A nanobody against ribosomal-protein-alanine acetyltransferase from Methanosarcinaceae

Target: MIRKAKFSDLKEILEIERMSFPNPWPEGIFYSFTGHPGFVVYQTEKNITGYLIIFVVNSYAHLANIAVHPHHRRQGIGSVLIRWSIEYAARRGLKAIFLEVRENSTQVQEFYRRYGFSVRGRIRNYYPDDNALVMERKVNNK

Starting nanobody: EVQLVESGGGVVQPGGSLRLSCVASRITVNMVTMAWYRQTPGNQRDWLATIKKFGETRYADSVKGRFTVSRDNAKNTVYLQMNSLRPEDTALYYCRDELLGYWGQGTLVTVSS

Predicted starting complex, target first:
Amino acid sequence: MIRKAKFSDLKEILEIERMSFPNPWPEGIFYSFTGHPGFVVYQTEKNITGYLIIFVVNSYAHLANIAVHPHHRRQGIGSVLIRWSIEYAARRGLKAIFLEVRENSTQVQEFYRRYGFSVRGRIRNYYPDDNALVMERKVNNK
Amino acid sequence: EVQLVESGGGVVQPGGSLRLSCVASRITVNMVTMAWYRQTPGNQRDWLATIKKFGETRYADSVKGRFTVSRDNAKNTVYLQMNSLRPEDTALYYCRDELLGYWGQGTLVTVSS
């Protein structure tokens, strides 16, 4: 079940963030997005098992953070979250979704390619030890 | 359309300082990654410095310690403070929005005696 994030979710969200990324976002950023329509969680019974943050930049959507709890991976949660992000952009009449991904993380790149993303650019030294690829998915507003 | 307008270039002596500005329109500088590049004739644009939306900065080794990227969100402006300038810093300087890929027109910096 996908729903907007609440302040009561933040402890679980921050736990997933620290487990998922070597350079987690600062806690204050998650607090600042709470209540934003693009900050949503995937809830399994009473537990938060995934989340994303997406927001509008110009005529586009920026999928800025997405994670699935390590113990709940390979259960289709990532697929549900990415499909929700596509619907978010389509509902708002946006032209495309942009995201950053590690240049050296080919498995993650392949996941995004399966959902229609392709490489549009590169950001040098975006990560402490890697570049980022900028990937774009065009949005079909039917 | 996104517009990026650089200014603050000019002629300066070796060892001098300049502060470049990049004013953005139709994109908010603290919502995307912004970067500075430079170009000499006949060469590709070289990456110099990056400021991410949450304030983290990165620098190319050639400018680390001499250049500082910053921004003023109220003015929607990104800055490049350049200190201890050398003749090899002579170039056309560009700002760029790294998410959507828009470039400014550039501002010329000349370091000569």

The site spans a set of target strands carrying F55, V57, Y60, H62, F98 and I123, a loop running from R124 to P128, and nearby W25 and I29. The nanobody's CDR1 lies against target F55 to N58, CDR2 reaches the loop and W25, and CDR3 sits on the strands around F98. Numbering is sequential along each chain, with no antibody scheme, and all mutations are in the binder. Every structure and binding outcome here is a computed prediction, not a measurement.

Variant 1. K52Y in CDR2 ranks far worse than the starting design. The lysine lies against target Y126 and hydrogen-bonds to its backbone. With tyrosine, the complex cannot be modelled with confidence, so there are no new contacts to compare. A rigid ring may be unable to reach the backbone as the flexible amine does.

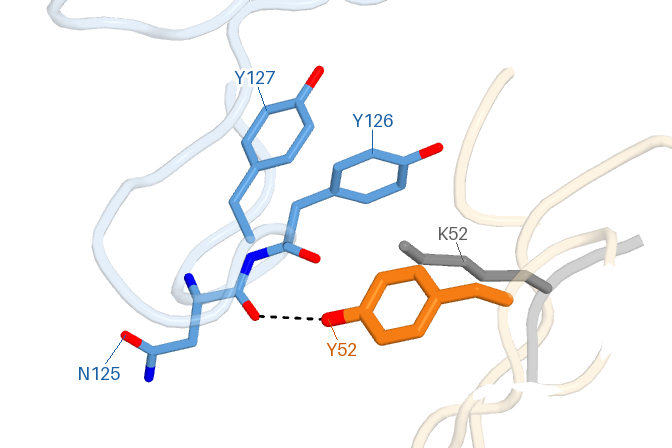
K52Y beside target N125, Y126 and Y127, with the old side chain gray, the new one orange and target residues blue. Here and below, any dashes link polar atoms that lie close in one sampled model; a bond that most other predictions lack is treated as absent in the text.

Variant 2. M31L in CDR1 is predicted to bind better and becomes the current lead. Both side chains rest on target F55, and binder K53 gains a hydrogen bond to target Y126. Leucine may offer the ring a similar hydrophobic surface with less flexibility to lose on binding.

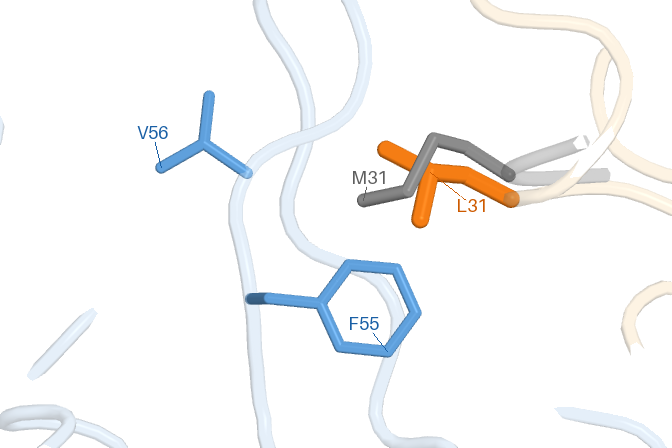
M31L with target F55 and V56.

Variant 3. With L99I in CDR3, the modelled interaction gets weaker. Leucine touches target V57, H62 and F98, whereas isoleucine keeps only F98 and adds E100. Binder V32 also loses target V57. Moving the branch next to the backbone seems to spoil the fit.

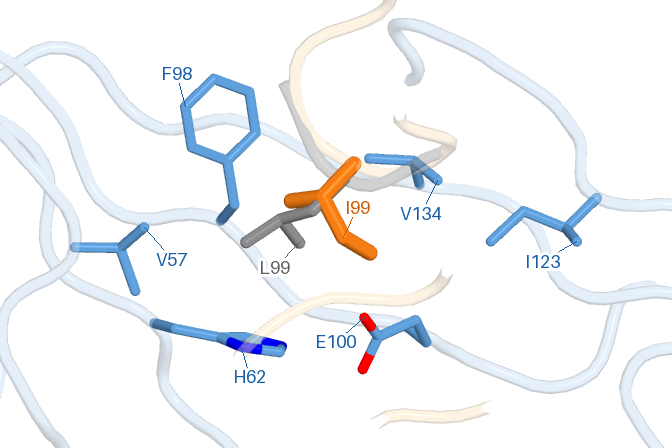
L99I among target V57, H62, F98 and E100.

Variant 4. K52N and R58H, both in CDR2, together rank far worse. The two original residues hydrogen-bond to the target loop's backbone, K52 at Y126 and R58 at N125. No reliable binding arrangement emerges with the shorter replacements, and their separate effects are unknown.

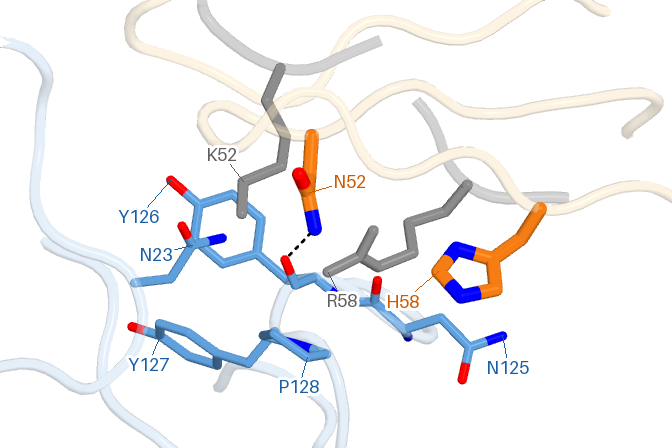
K52N and R58H near target N125, Y126, Y127 and P128.

Variant 5. L100G in CDR3 makes the modelled interaction much weaker. Leucine lies against target Y60 and F98, while glycine only grazes Y60. Binder R26 also loses its backbone hydrogen bond to target N58. Binder L99 picks up target E100 and V134, but that apparently cannot make up for leaving two aromatic rings uncovered.

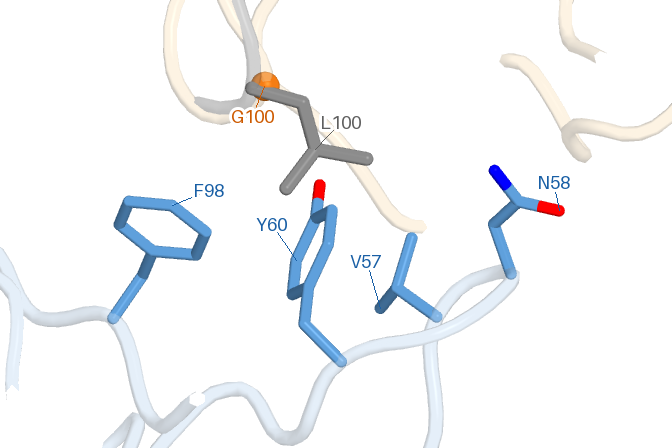
L100G with target N58, Y60 and F98.

Variant 6. Pairing I27V in CDR1 with L100Y ranks far worse. The smaller valine nearly loses target V57, while tyrosine keeps Y60 and F98 and reaches V57 too. Binder L31 gains target V57 and K53 forms a salt bridge with target E100, but binder V32 and W47 lose target V57 and R124, respectively. Either mutation could be responsible.

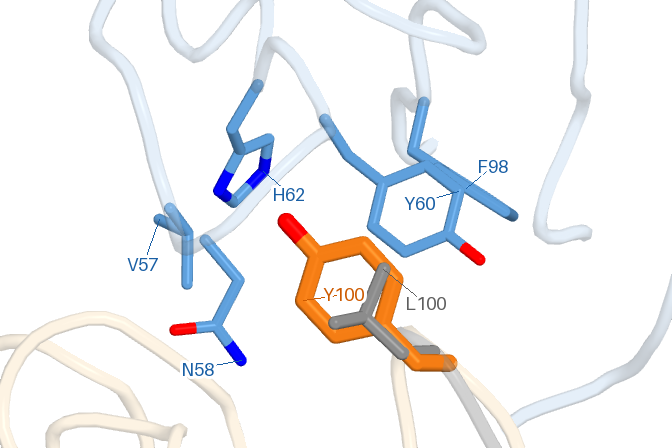
L100Y with target V57, Y60 and F98.

Variant 7. L99V is predicted to bind far worse. Valine retains target F98 but gives up V57 and H62, probably because it is too short to span them. A new salt bridge between binder K53 and target E100 does not rescue it.

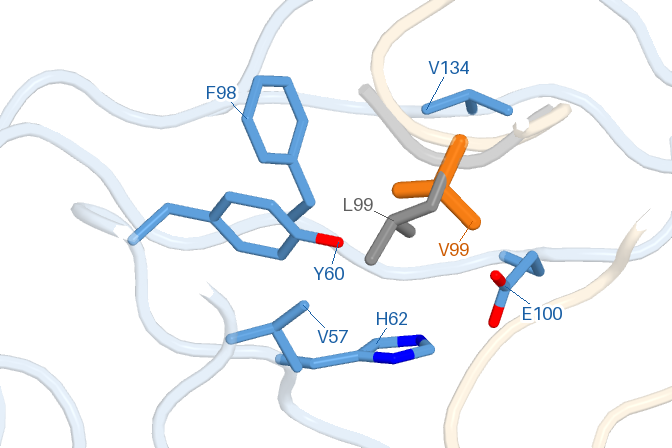
L99V among target V57, H62, F98 and E100.

Variant 8. T28S in CDR1 and T50I in CDR2 together rank better, and both are carried into the current lead. Position 28 has no consistent contact before or after. Threonine 50 only brushes target R124, whereas isoleucine settles against I123 and Y126. Target V57 also trades binder V32 for L31. The added hydrophobic contact is the likelier cause, though neither mutation is tried alone.

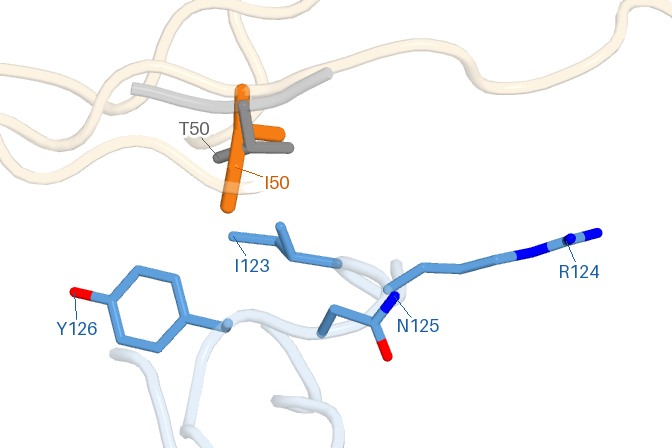
T50I beside target I123, R124 and Y126.

Variant 9. With R26F in CDR1 and R58K, the modelled interaction gets much weaker. Phenylalanine preserves the backbone hydrogen bond to target N58. Lysine bonds to the backbone of target N125 and now Y127, but lacks arginine's packing against N125 and P128. Binder I50 also loses target Y126. These contacts do not show which mutation costs more.

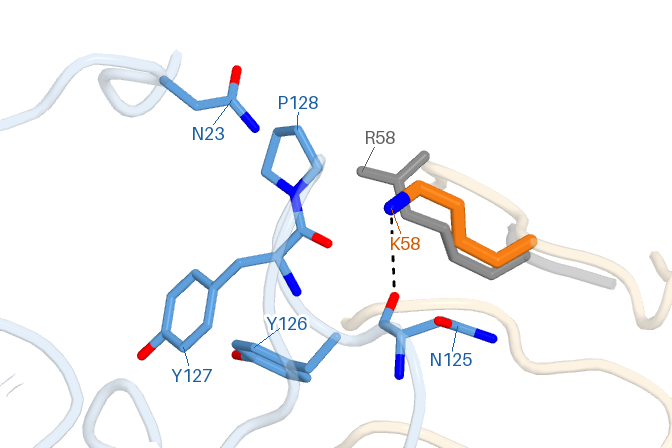
R58K with target N125, Y127 and P128.

Variant 10. L99S ranks worse. In the current lead, leucine touches target H62 and F98, and serine keeps only F98. Binder I50 loses target Y126 while R58 gains Y127. All three replacements at 99 lose H62, suggesting that leucine's reach matters, but the contacts do not explain why serine costs less than valine did.

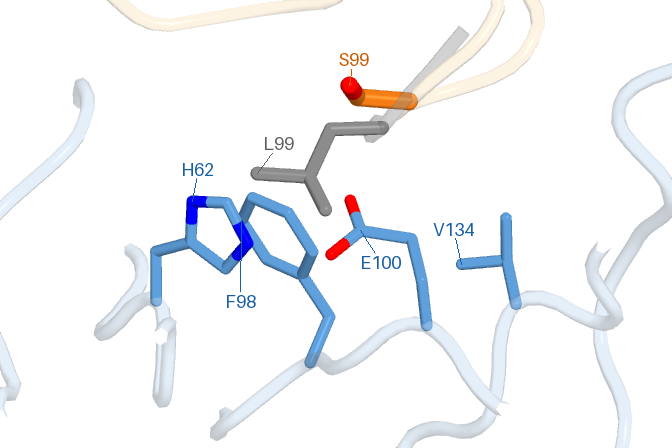
L99S with target H62 and F98.

Variant 11. F54Y in CDR2, combined with L100I, is predicted to bind worse. Position 54 still meets target W25 and I29, and position 100 still meets Y60 and F98. The only contact lost is between binder K53 and target H62. The added hydroxyl or the shifted branch may fit less well, but the cause is unclear.

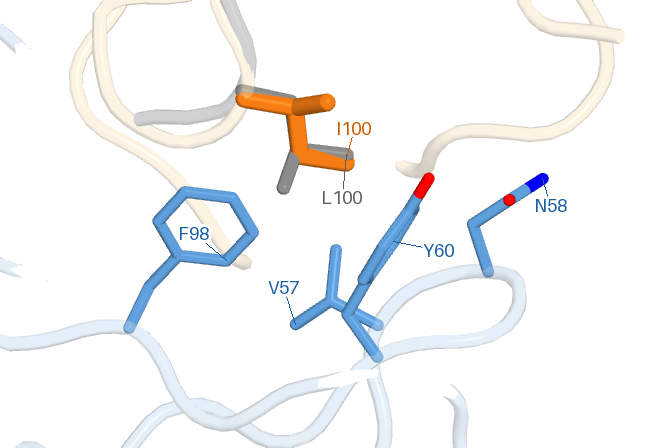
L100I with target Y60 and F98.

Variant 12. I50V with K52V ranks far worse. Position 50 goes from lying against target I123 and Y126 to skimming I123, R124 and N125. Valine 52 still touches Y126, but its side chain cannot hydrogen-bond to the backbone. Binder L31 loses target V57 and R58 gains Y127. The result fits a need for lysine at 52, although I50V may share the cost.

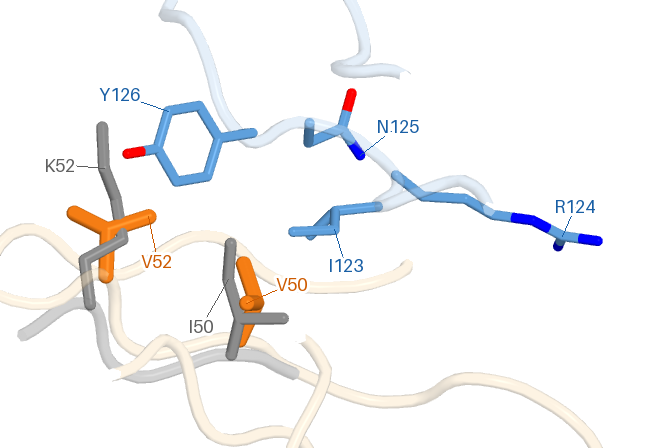
I50V and K52V beside target I123, R124, N125 and Y126.

Variant 13. L31D weakens the modelled interaction. Leucine now covers both target F55 and V57, while aspartate reaches only F55, and binder K53 loses target H62. A carboxylate is probably costly to bury against these nonpolar side chains.

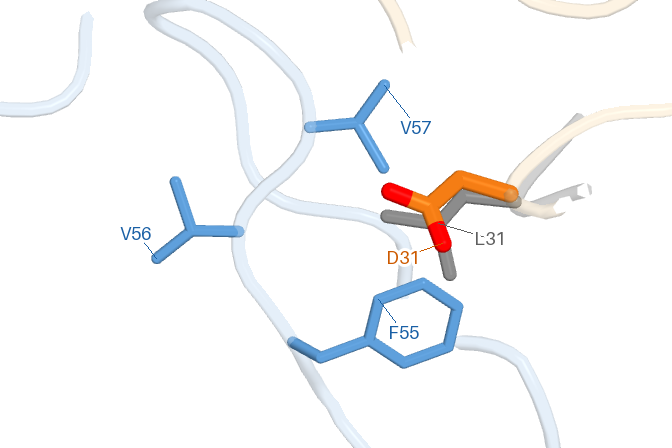
L31D with target F55 and V57.

Variant 14. T33V in CDR1 plus L100V is predicted to bind far worse. Valine 33 firms up threonine's faint contact with target I123 and Y126, and valine 100 keeps Y60 and F98. Binder K53 forms a salt bridge with target E100, and binder L99 gains target E100 and V134, but R26 loses its bond to target N58. The resemblance to L100G hints that a short residue at 100 shifts the binder, though T33V may contribute.

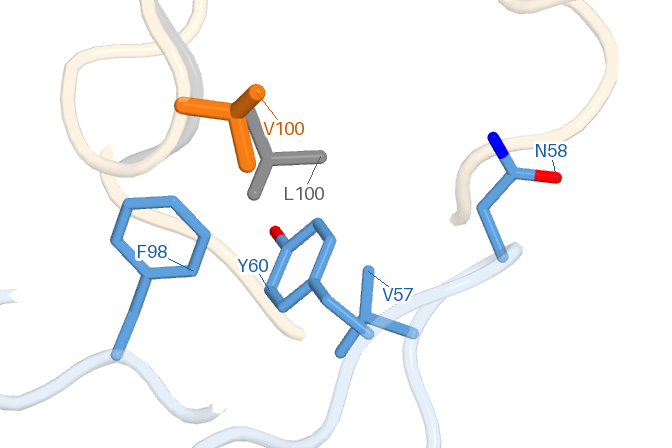
L100V with target N58, Y60 and F98.

Variant 15. T33S together with K53M in CDR2 ranks better and becomes the current lead. Position 33 remains marginal, just brushing target Y126. Methionine trades lysine's contact with target H62 and hydrogen bond to Y126 for packing against F55 and A64. Binder L31 gains a backbone hydrogen bond to target H62, while I50 loses I123 and Y126. An uncharged chain plausibly suits the nonpolar surface at F55 and A64, but the gain belongs to the pair.

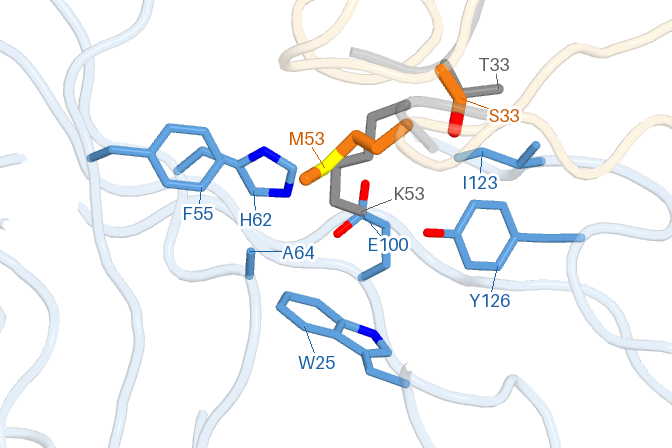
K53M and T33S with target F55, H62, A64 and Y126.

Variant 16. R58N ranks about the same, so the current lead keeps arginine. Asparagine preserves the hydrogen bond to the target N125 backbone and loses the contact with P128. In this background, neither the charge nor that contact appears essential.

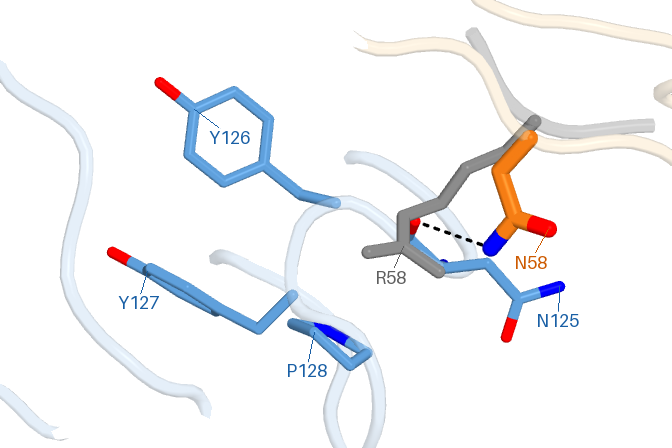
R58N beside target N125 and P128.

The best design is variant 15, which carries T28S, M31L, T33S, T50I and K53M. It ranks far better than the start, and its interface is predicted with confidence.

Final nanobody: EVQLVESGGGVVQPGGSLRLSCVASRISVNLVSMAWYRQTPGNQRDWLAIIKMFGETRYADSVKGRFTVSRDNAKNTVYLQMNSLRPEDTALYYCRDELLGYWGQGTLVTVSS

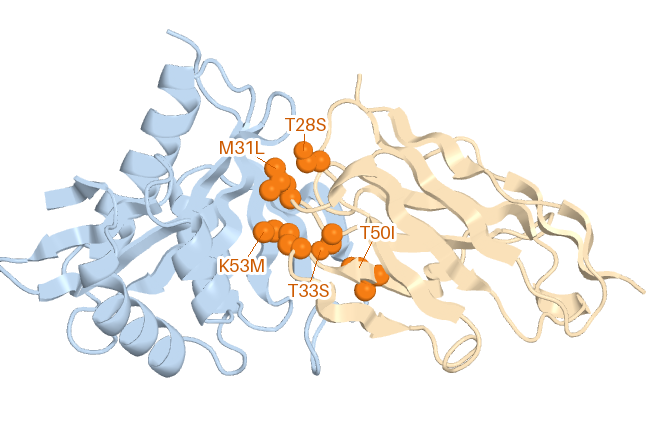
The whole final complex, with the target pale blue, the binder pale orange and side chains that differ from the start as orange spheres.

The predictions favor hydrophobic side chains of a particular shape over the target's strands. Binder L31 covers target F55 and V57, binder L99 spans H62 and F98, and binder L100 meets Y60 and F98. Every replacement at 99 or 100 ranks worse, though most at 100 come with a second mutation. Binder M53 on target F55 and A64 is favored as part of a pair. So is I50, although its contacts do not persist in the final model. Binder I27 on target V57 and F54 on W25 and I29 extend the nonpolar surface, but neither is varied alone.

Along the target loop, the predictions favor hydrogen bonds to the backbone: lysine at binder 52 for Y126, and arginine or asparagine at binder 58 for N125. They disfavor replacing K52, putting aspartate at 31, and using small or beta-branched residues at 99 and 100. A salt bridge from binder K53 to target E100 is no sign of progress, since every variant that gains it ranks far worse.